Scientist: The target is HypC, a hydrogenase formation protein from Vibrio: MCLCIPSCVIEVRPDTQTALVETMGVVKEVSTHLIAEPVHVGEHLLIHVGFAISKIDQEEARKSLETYQKLMDEIDPEQAWIG

The starting nanobody is: QVQLVESGGGLVQAGGSLRLSCAVSGRTFSRLRMGWFRQAPGKEREFVAGIIGSEGYTYVADSAKGRFTISRDNAKNSVYLQMDSLKPEDTALYYCAALDRYDGYDIRDADDYDYWGQGTQVTVSS

The two are predicted to dock like this:
């Protein structure tokens, strides 16, 4: 269930309306055409089926990722989202 | 708790090459984003190169493009900076740095990095 896990923007590609995003070591290219405002490096996006569907607040993104990491550490401390 | 140990610095003639290494221990290496920074006397620390993700998306500062290459070896928990065509202006203390993934970040921003090594000196003589 990746819809609730934010992805950090690591590169913006305005020429193609895409961005590279990273979540726990996994890098994906996503479309940003559904986001009306400019996207910047360091912002968090919610991703659905290869599209960024919204920006998410930095503090909320951090809390979500910390919660997810704690759960993964309890299940398998050597496992994370692996690319 | 992450420990970073740089090596490979030294004295080299202009036009020469050096390869810096950064051995990483403590946490799972594959989750870390890694960067190289440098600081010349009297100057602020500046970004040199960074690498994100296990497959290695790389970023190199404009001053080093075409001359420096960053890479990682996940099996050896190591990050490398290959420095070619060295110039006297490259003389600096070079730092390996690591960035934890739970904060929003910019790979180029030194303030976003959580862990730093002690540095390895690179001196390029004219």
């Amino acid at each position: 269930m990746c819809l609730c896990i934010p992805s950090c923007v690591i590169e913006v590609r305005p020429d193609t309306q895409t961005a590279l995003v990273e979540t726990m070591g996994v890098v994906k290219e996503v479309s940003t055409h559904l986001i009306a405002e400019p996207v910047h490096v360091g912002e968090h996006l919610l991703i659905h089926v290869g599209f960024a569907i919204s920006k998410i607040d930095q503090e909320e993104a951090r809390k979500s990722l910390e919660t997810y990491q704690k759960l993964m550490d309890e299940i398998d401390p050597e496992q994370a989202w692996i690319g | 708790q992450v420990q970073l140990v740089e090596s490979g610095g030294g004295l080299v003639q202009a036009g020469g090459s050096l390869r810096l290494s950064c051995a990483v221990s403590g946490r799972t290496f594959s989750r870390l984003r890694m960067g190289w920074f440098r600081q010349a006397p009297g100057k602020e620390r500046e970004f040199v190169a960074g690498i994100i993700g296990s497959e290695g998306y790389t970023y190199v500062a404009d001053s080093a493009k075409g001359r420096f290459t960053i890479s990682r070896d996940n099996a050896k928990n190591s990050v490398y900076l290959q420095m070619d065509s060295l110039k006297p202006e490259d003389t600096a203390l070079y730092y390996c740095a690591a960035l934890d993934r739970y904060d929003g970040y910019d790979i180029r921003d030194a303030d976003d990095y959580d862990y730093w090594g002690q540095g390895t000196q690179v001196t390029v003589s004219s």

How does it sit?

Colleague: Its three CDR loops meet the target's strands and a helix. Numbering sequentially along each chain, CDR1's R33 forms a salt bridge with target E22, and R31 hydrogen-bonds to target Q69. In CDR2, I52 and Y57 cover target I10, E22, L20 and V27, while Y59 hydrogen-bonds to target E11. CDR3's Y102, Y105 and D106 lie against target E66, C8, I10 and V41. All structures and binding effects here are computed, not measured.

Scientist: Is the nanobody predicted to bind better with G104P and D109E, both in CDR3?

Colleague: No, worse. G104 only grazes target C8, G42, H44 and Q58, and D109 has no steady contact. The variant has no reliable pose. Proline may restrict the loop's backbone, though the two changes can't be separated.

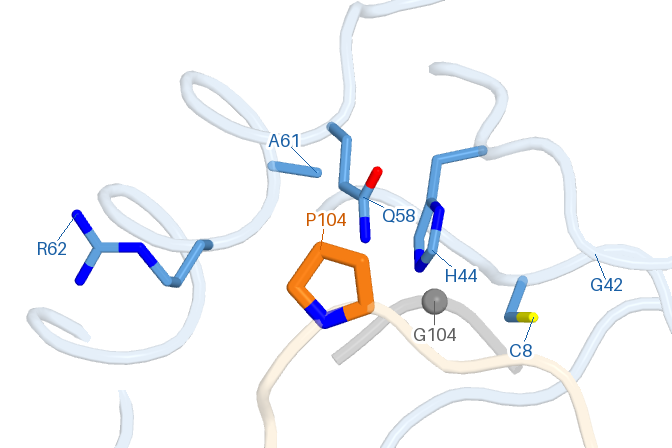
G104P near target C8, G42, H44 and Q58, with the old side chain gray, the new one orange and target residues blue. Throughout, dashed lines are the polar contacts of just the one model drawn; only those that persist from model to model count as bonds in the text.

Scientist: What do Y102I and Y105A in CDR3 do to predicted affinity?

Colleague: They raise it. Y102 lay against target E66; I102 reaches M24, R62, L65, E66 and Q69, mostly along the helix. A105 gives up the tyrosine's packing on target C8 and I10 and its hydrogen bond to E22. The pose shifts, with binder Y59 settling on target I10 and binder D103 hydrogen-bonding to target H44. Smaller side chains may let the loop seat better. This becomes the parent, the design that changes are made on and compared with.

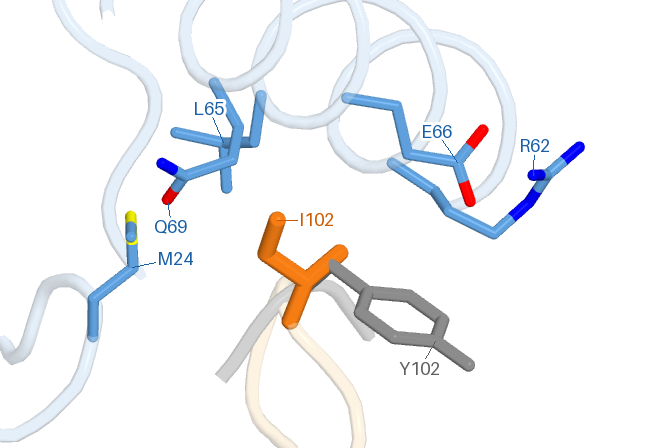
Y102I beside target M24, R62, L65, E66 and Q69.

Scientist: With I102Y and D103T, is modelled binding stronger or weaker?

Colleague: Far weaker. The parent's I102 packs along the helix, while D103 hydrogen-bonds to target H44 and Q58 and rests against A61 and R62. No convincing pose remains. The returning tyrosine or the branched threonine may fit the shifted loop poorly.

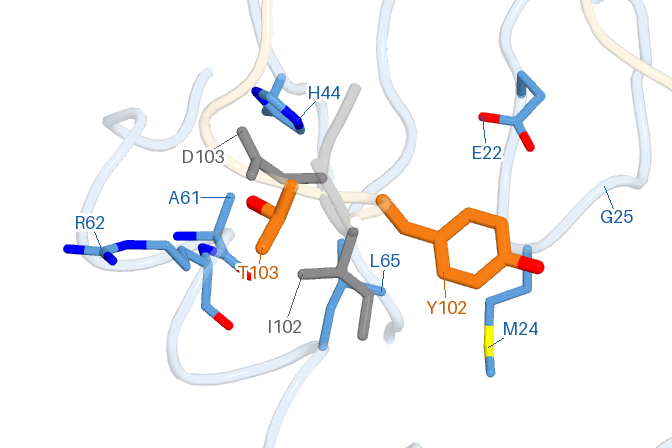
I102Y and D103T near target M24, H44, R62 and L65.

Scientist: Would ordering G53N with D106G give me a better predicted binder?

Colleague: No, a much worse one. CDR2's G53 skims target G25, and CDR3's D106 leans on target V41. The variant's placement is uncertain; asparagine might crowd the first site, while glycine removes the side chain at the second.

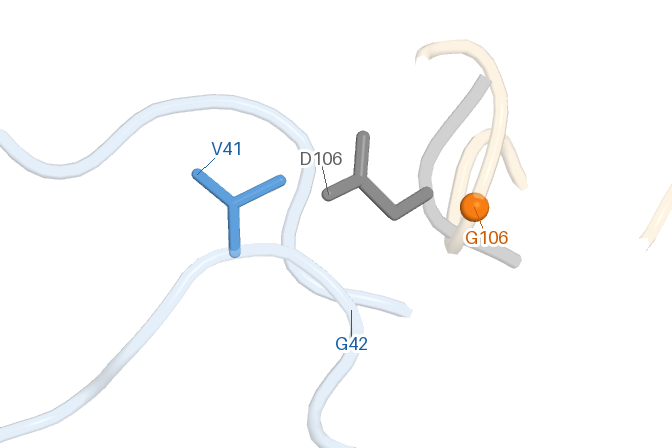
D106G laid onto the parent's pose, by target V41 and G42.

Scientist: Do D103Y and R108A in CDR3 improve predicted binding?

Colleague: No, it is far worse. D103 sits between target H44 and the helix, and R108 only brushes target V41. With no dependable pose, I can only infer that tyrosine may be too bulky at 103.

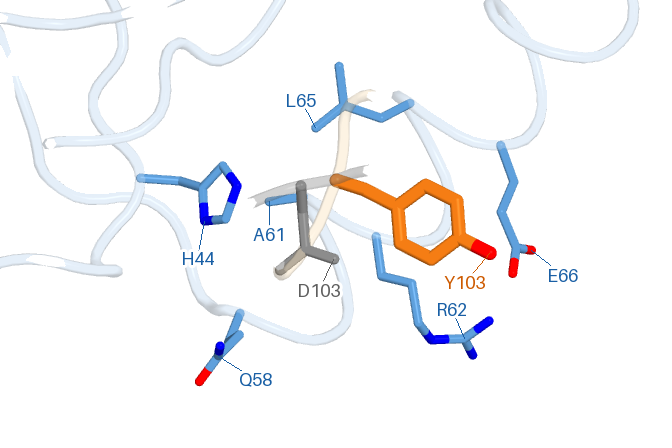
D103Y near target H44, Q58, A61 and R62.

Scientist: How do D103N and D106L affect expected affinity?

Colleague: They lower it sharply. Asparagine keeps the size of the aspartate by target H44 but drops its charge, and leucine puts a nonpolar group by target V41. Both look plausible, yet no clear pose emerges, and the old contacts don't explain why.

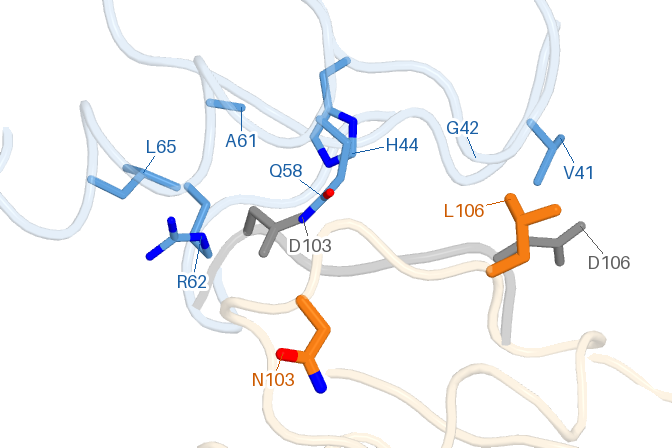
D103N and D106L laid onto the parent's pose, near target V41, H44 and R62.

Scientist: Stronger or weaker in the predictions: I102D with D103S?

Colleague: Much weaker. I102 lies against target M24 and L65, and D103 bonds to target H44 and Q58. The variant has no trustworthy pose. A charge at 102 probably suits that nonpolar patch badly, although serine may contribute.

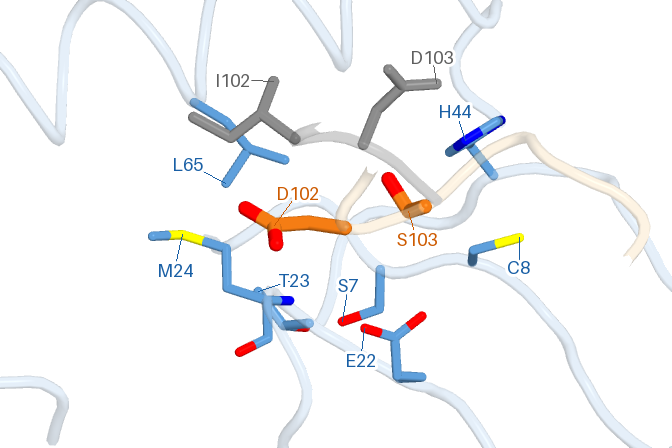
I102D and D103S laid onto the parent's pose, near target M24, H44 and L65.

Scientist: Should I expect a better binder from E55G in CDR2 plus D112E in CDR3?

Colleague: Yes, a better one in the predictions. Neither position touches the target steadily, before or after, and binder Y59 even loses its hold on target I10. The contacts don't explain the gain. Both changes carry forward in the new parent.

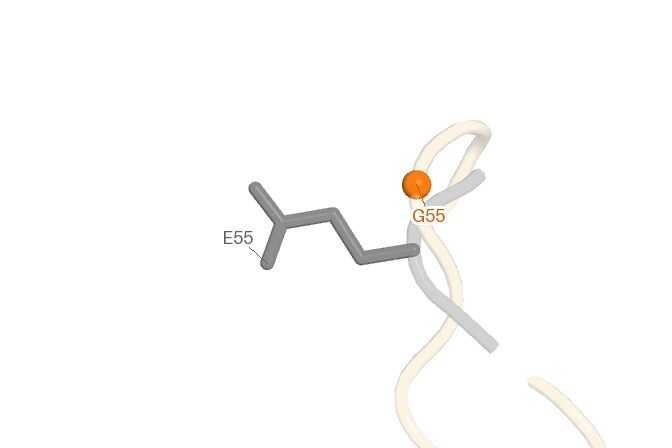
E55G, with no target residue close enough to draw.

Scientist: Does modelled binding improve with R33K and Y57E?

Colleague: No, it gets far worse. R33 pairs with target E22, while Y57 covers target I10, L20 and V27 and hydrogen-bonds to E11. The variant's pose is unresolved. Lysine keeps the charge, so I suspect the glutamate, which replaces a ring on a nonpolar patch and brings an acid near E11.

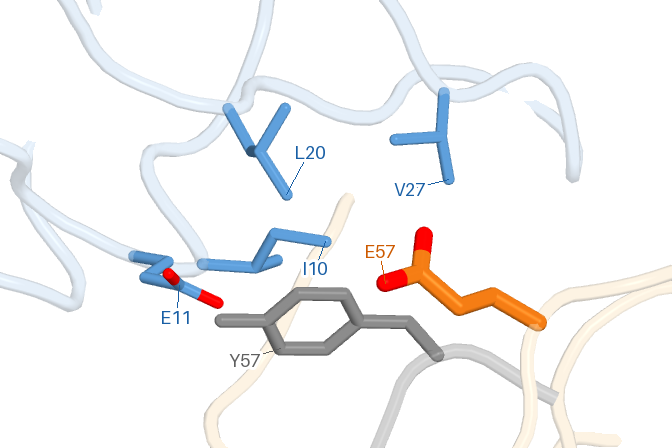
Y57E near target I10, E11, L20 and V27.

Scientist: What happens to computed affinity with I52V and Y57M in CDR2?

Colleague: It drops steeply. I52 packs against target I10, E22, G25 and V27, sharing that surface with Y57. No reliable pose is found. Valine is shorter and methionine lacks the ring and hydroxyl, so nonpolar character alone seems insufficient.

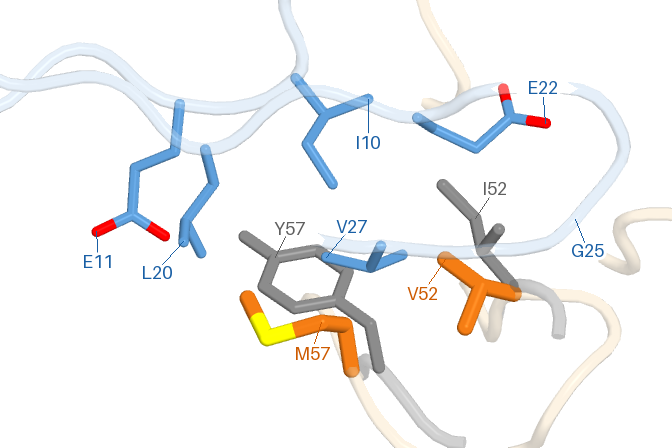
I52V and Y57M laid onto the parent's pose, near target I10, L20, E22 and V27.

Scientist: Do Y57I and G104W make predicted binding stronger or weaker?

Colleague: Far weaker. Isoleucine can't replace Y57's hydrogen bond to target E11, and tryptophan adds great bulk where G104 grazes target C8, E22 and H44. Either could explain the lack of a settled pose.

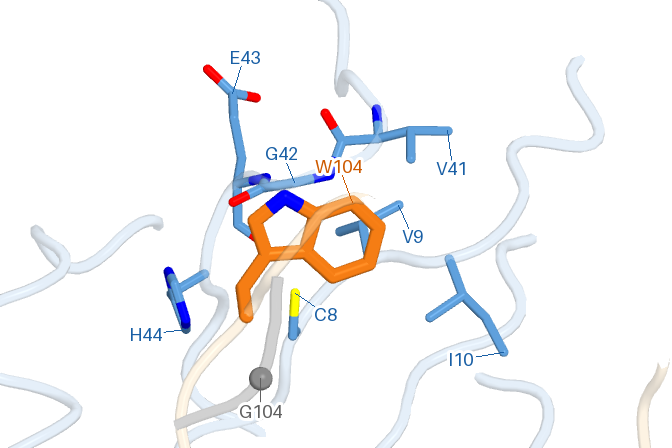
G104W laid onto the parent's pose, near target C8, G42 and H44.

Scientist: Would R33L with D103L be a better binder to order, on the predictions?

Colleague: No, a far worse one. Leucines can supply neither R33's salt bridge to target E22 nor D103's side-chain hydrogen bonds to target H44 and Q58. There is no credible pose to show which change matters more.

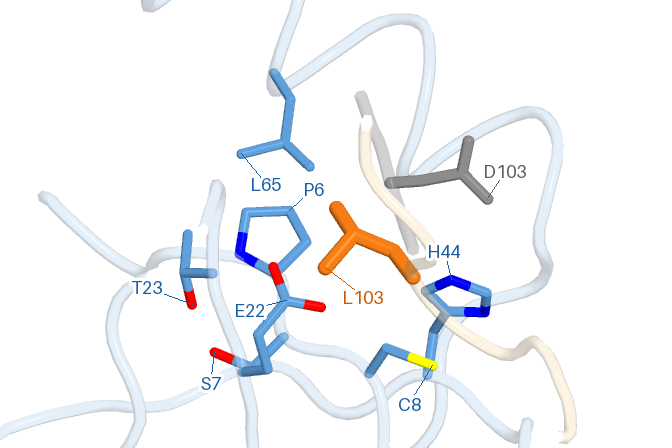
D103L laid onto the parent's pose, near target C8, H44 and L65.

Scientist: Is binding expected to be better with D103A and I107L in CDR3?

Colleague: Yes, better. A103 gives up the hydrogen bonds to target H44 and Q58 and simply packs against R62, so those bonds appear dispensable. Position 107 makes no steady contact either way. Binder Y57 gains packing on target E11, while binder I102 loses E66. A small nonpolar residue may fit 103 well, but I107L could share the credit. This is the new parent.

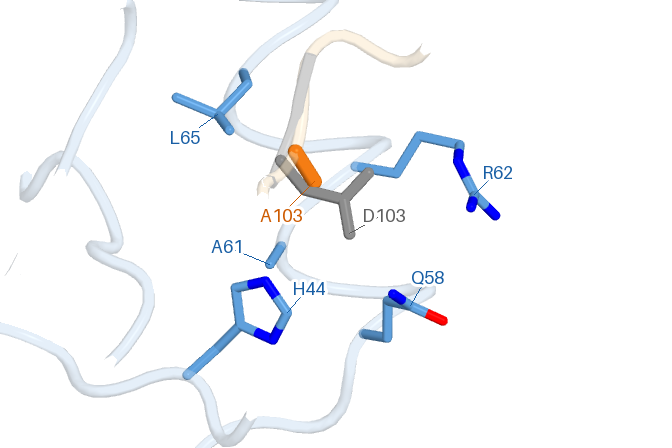
D103A near target H44, Q58, A61 and R62.

Scientist: What do Y59Q and D106A do to modelled affinity?

Colleague: They lower it greatly. In this parent, CDR2's Y59 hydrogen-bonds to the backbone of target I10 and packs against I10 and V41, which D106 also touches. The variant can't be placed with confidence, perhaps because both changes thin the cover over V41.

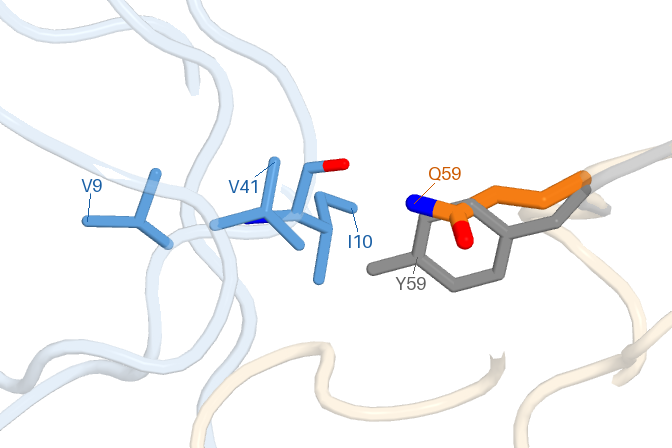
Y59Q laid onto the parent's pose, near target V9, I10 and V41.

Scientist: Stronger or weaker predicted binding for R33K with S54T?

Colleague: Weaker. K33 keeps the salt bridge to target E22 and the packing on G83, and adds a hydrogen bond to G83's backbone. But in CDR2, T54 loses serine's hydrogen bond to the backbone of target G25, and I52 slips off target E22. Those losses may outweigh the new bond.

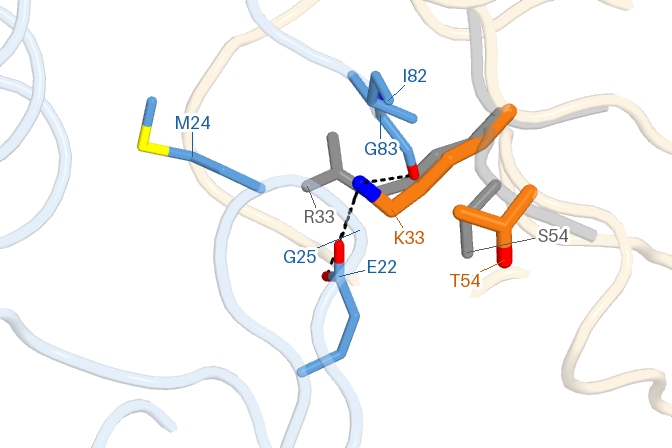
R33K and S54T near target E22, G25 and G83.

Scientist: Would ordering R33E with S54W give me a better predicted binder?

Colleague: No, a much worse one. E33 puts a negative charge beside target E22, replacing the salt bridge with likely repulsion. W54 hardly meets target G25, where serine hydrogen-bonded. Binder S30 and G53 lose their backbone bonds to target G83, and binder R31 leaves target W81. Extra packing by binder I52 and I102 apparently doesn't compensate.

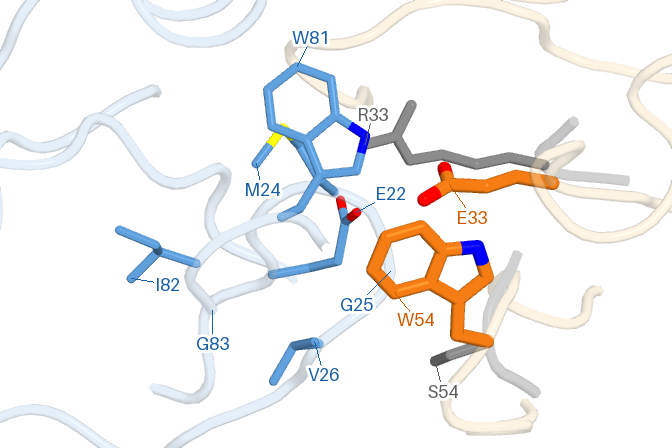
R33E and S54W near target E22, G25, W81 and G83.

Scientist: Which design comes out best overall?

Colleague: The one carrying E55G, Y102I, D103A, Y105A, I107L and D112E. It is predicted to bind far better than the start, with a confidently modelled interface.

Its sequence is: QVQLVESGGGLVQAGGSLRLSCAVSGRTFSRLRMGWFRQAPGKEREFVAGIIGSGGYTYVADSAKGRFTISRDNAKNSVYLQMDSLKPEDTALYYCAALDRIAGADLRDADEYDYWGQGTQVTVSS

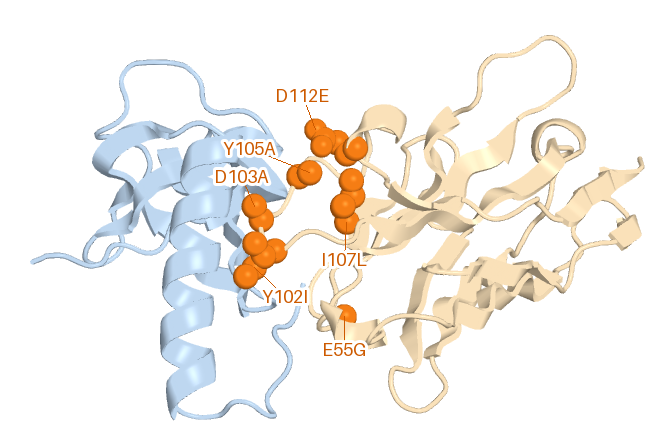
The final complex, with the target pale blue, the binder pale orange and side chains that differ from the start as orange spheres.

Scientist: So what does this target want from a binder?

Colleague: The predictions favor a positive residue at binder position 33, preferably arginine, facing target E22, with I52 packed alongside. They favor tyrosines at 57 and 59, covering target I10, L20 and V41 and hydrogen-bonding to E11 and I10's backbone. Serine at 54 bonds to target G25, while binder S30, R31 and G53 hold the target's tail at W81 and G83.

In CDR3, they favor isoleucine at 102 against target M24, L65, Q69 and W81, alanines at 103 and 105, glycine at 104, whose backbone bonds to target H44, and D106 against target V41. They disfavor acids at 33, 57 or 102, bulk at 54, 103 or 104, and losing either CDR2 tyrosine. Every trial paired two changes, so each single-position preference is an inference.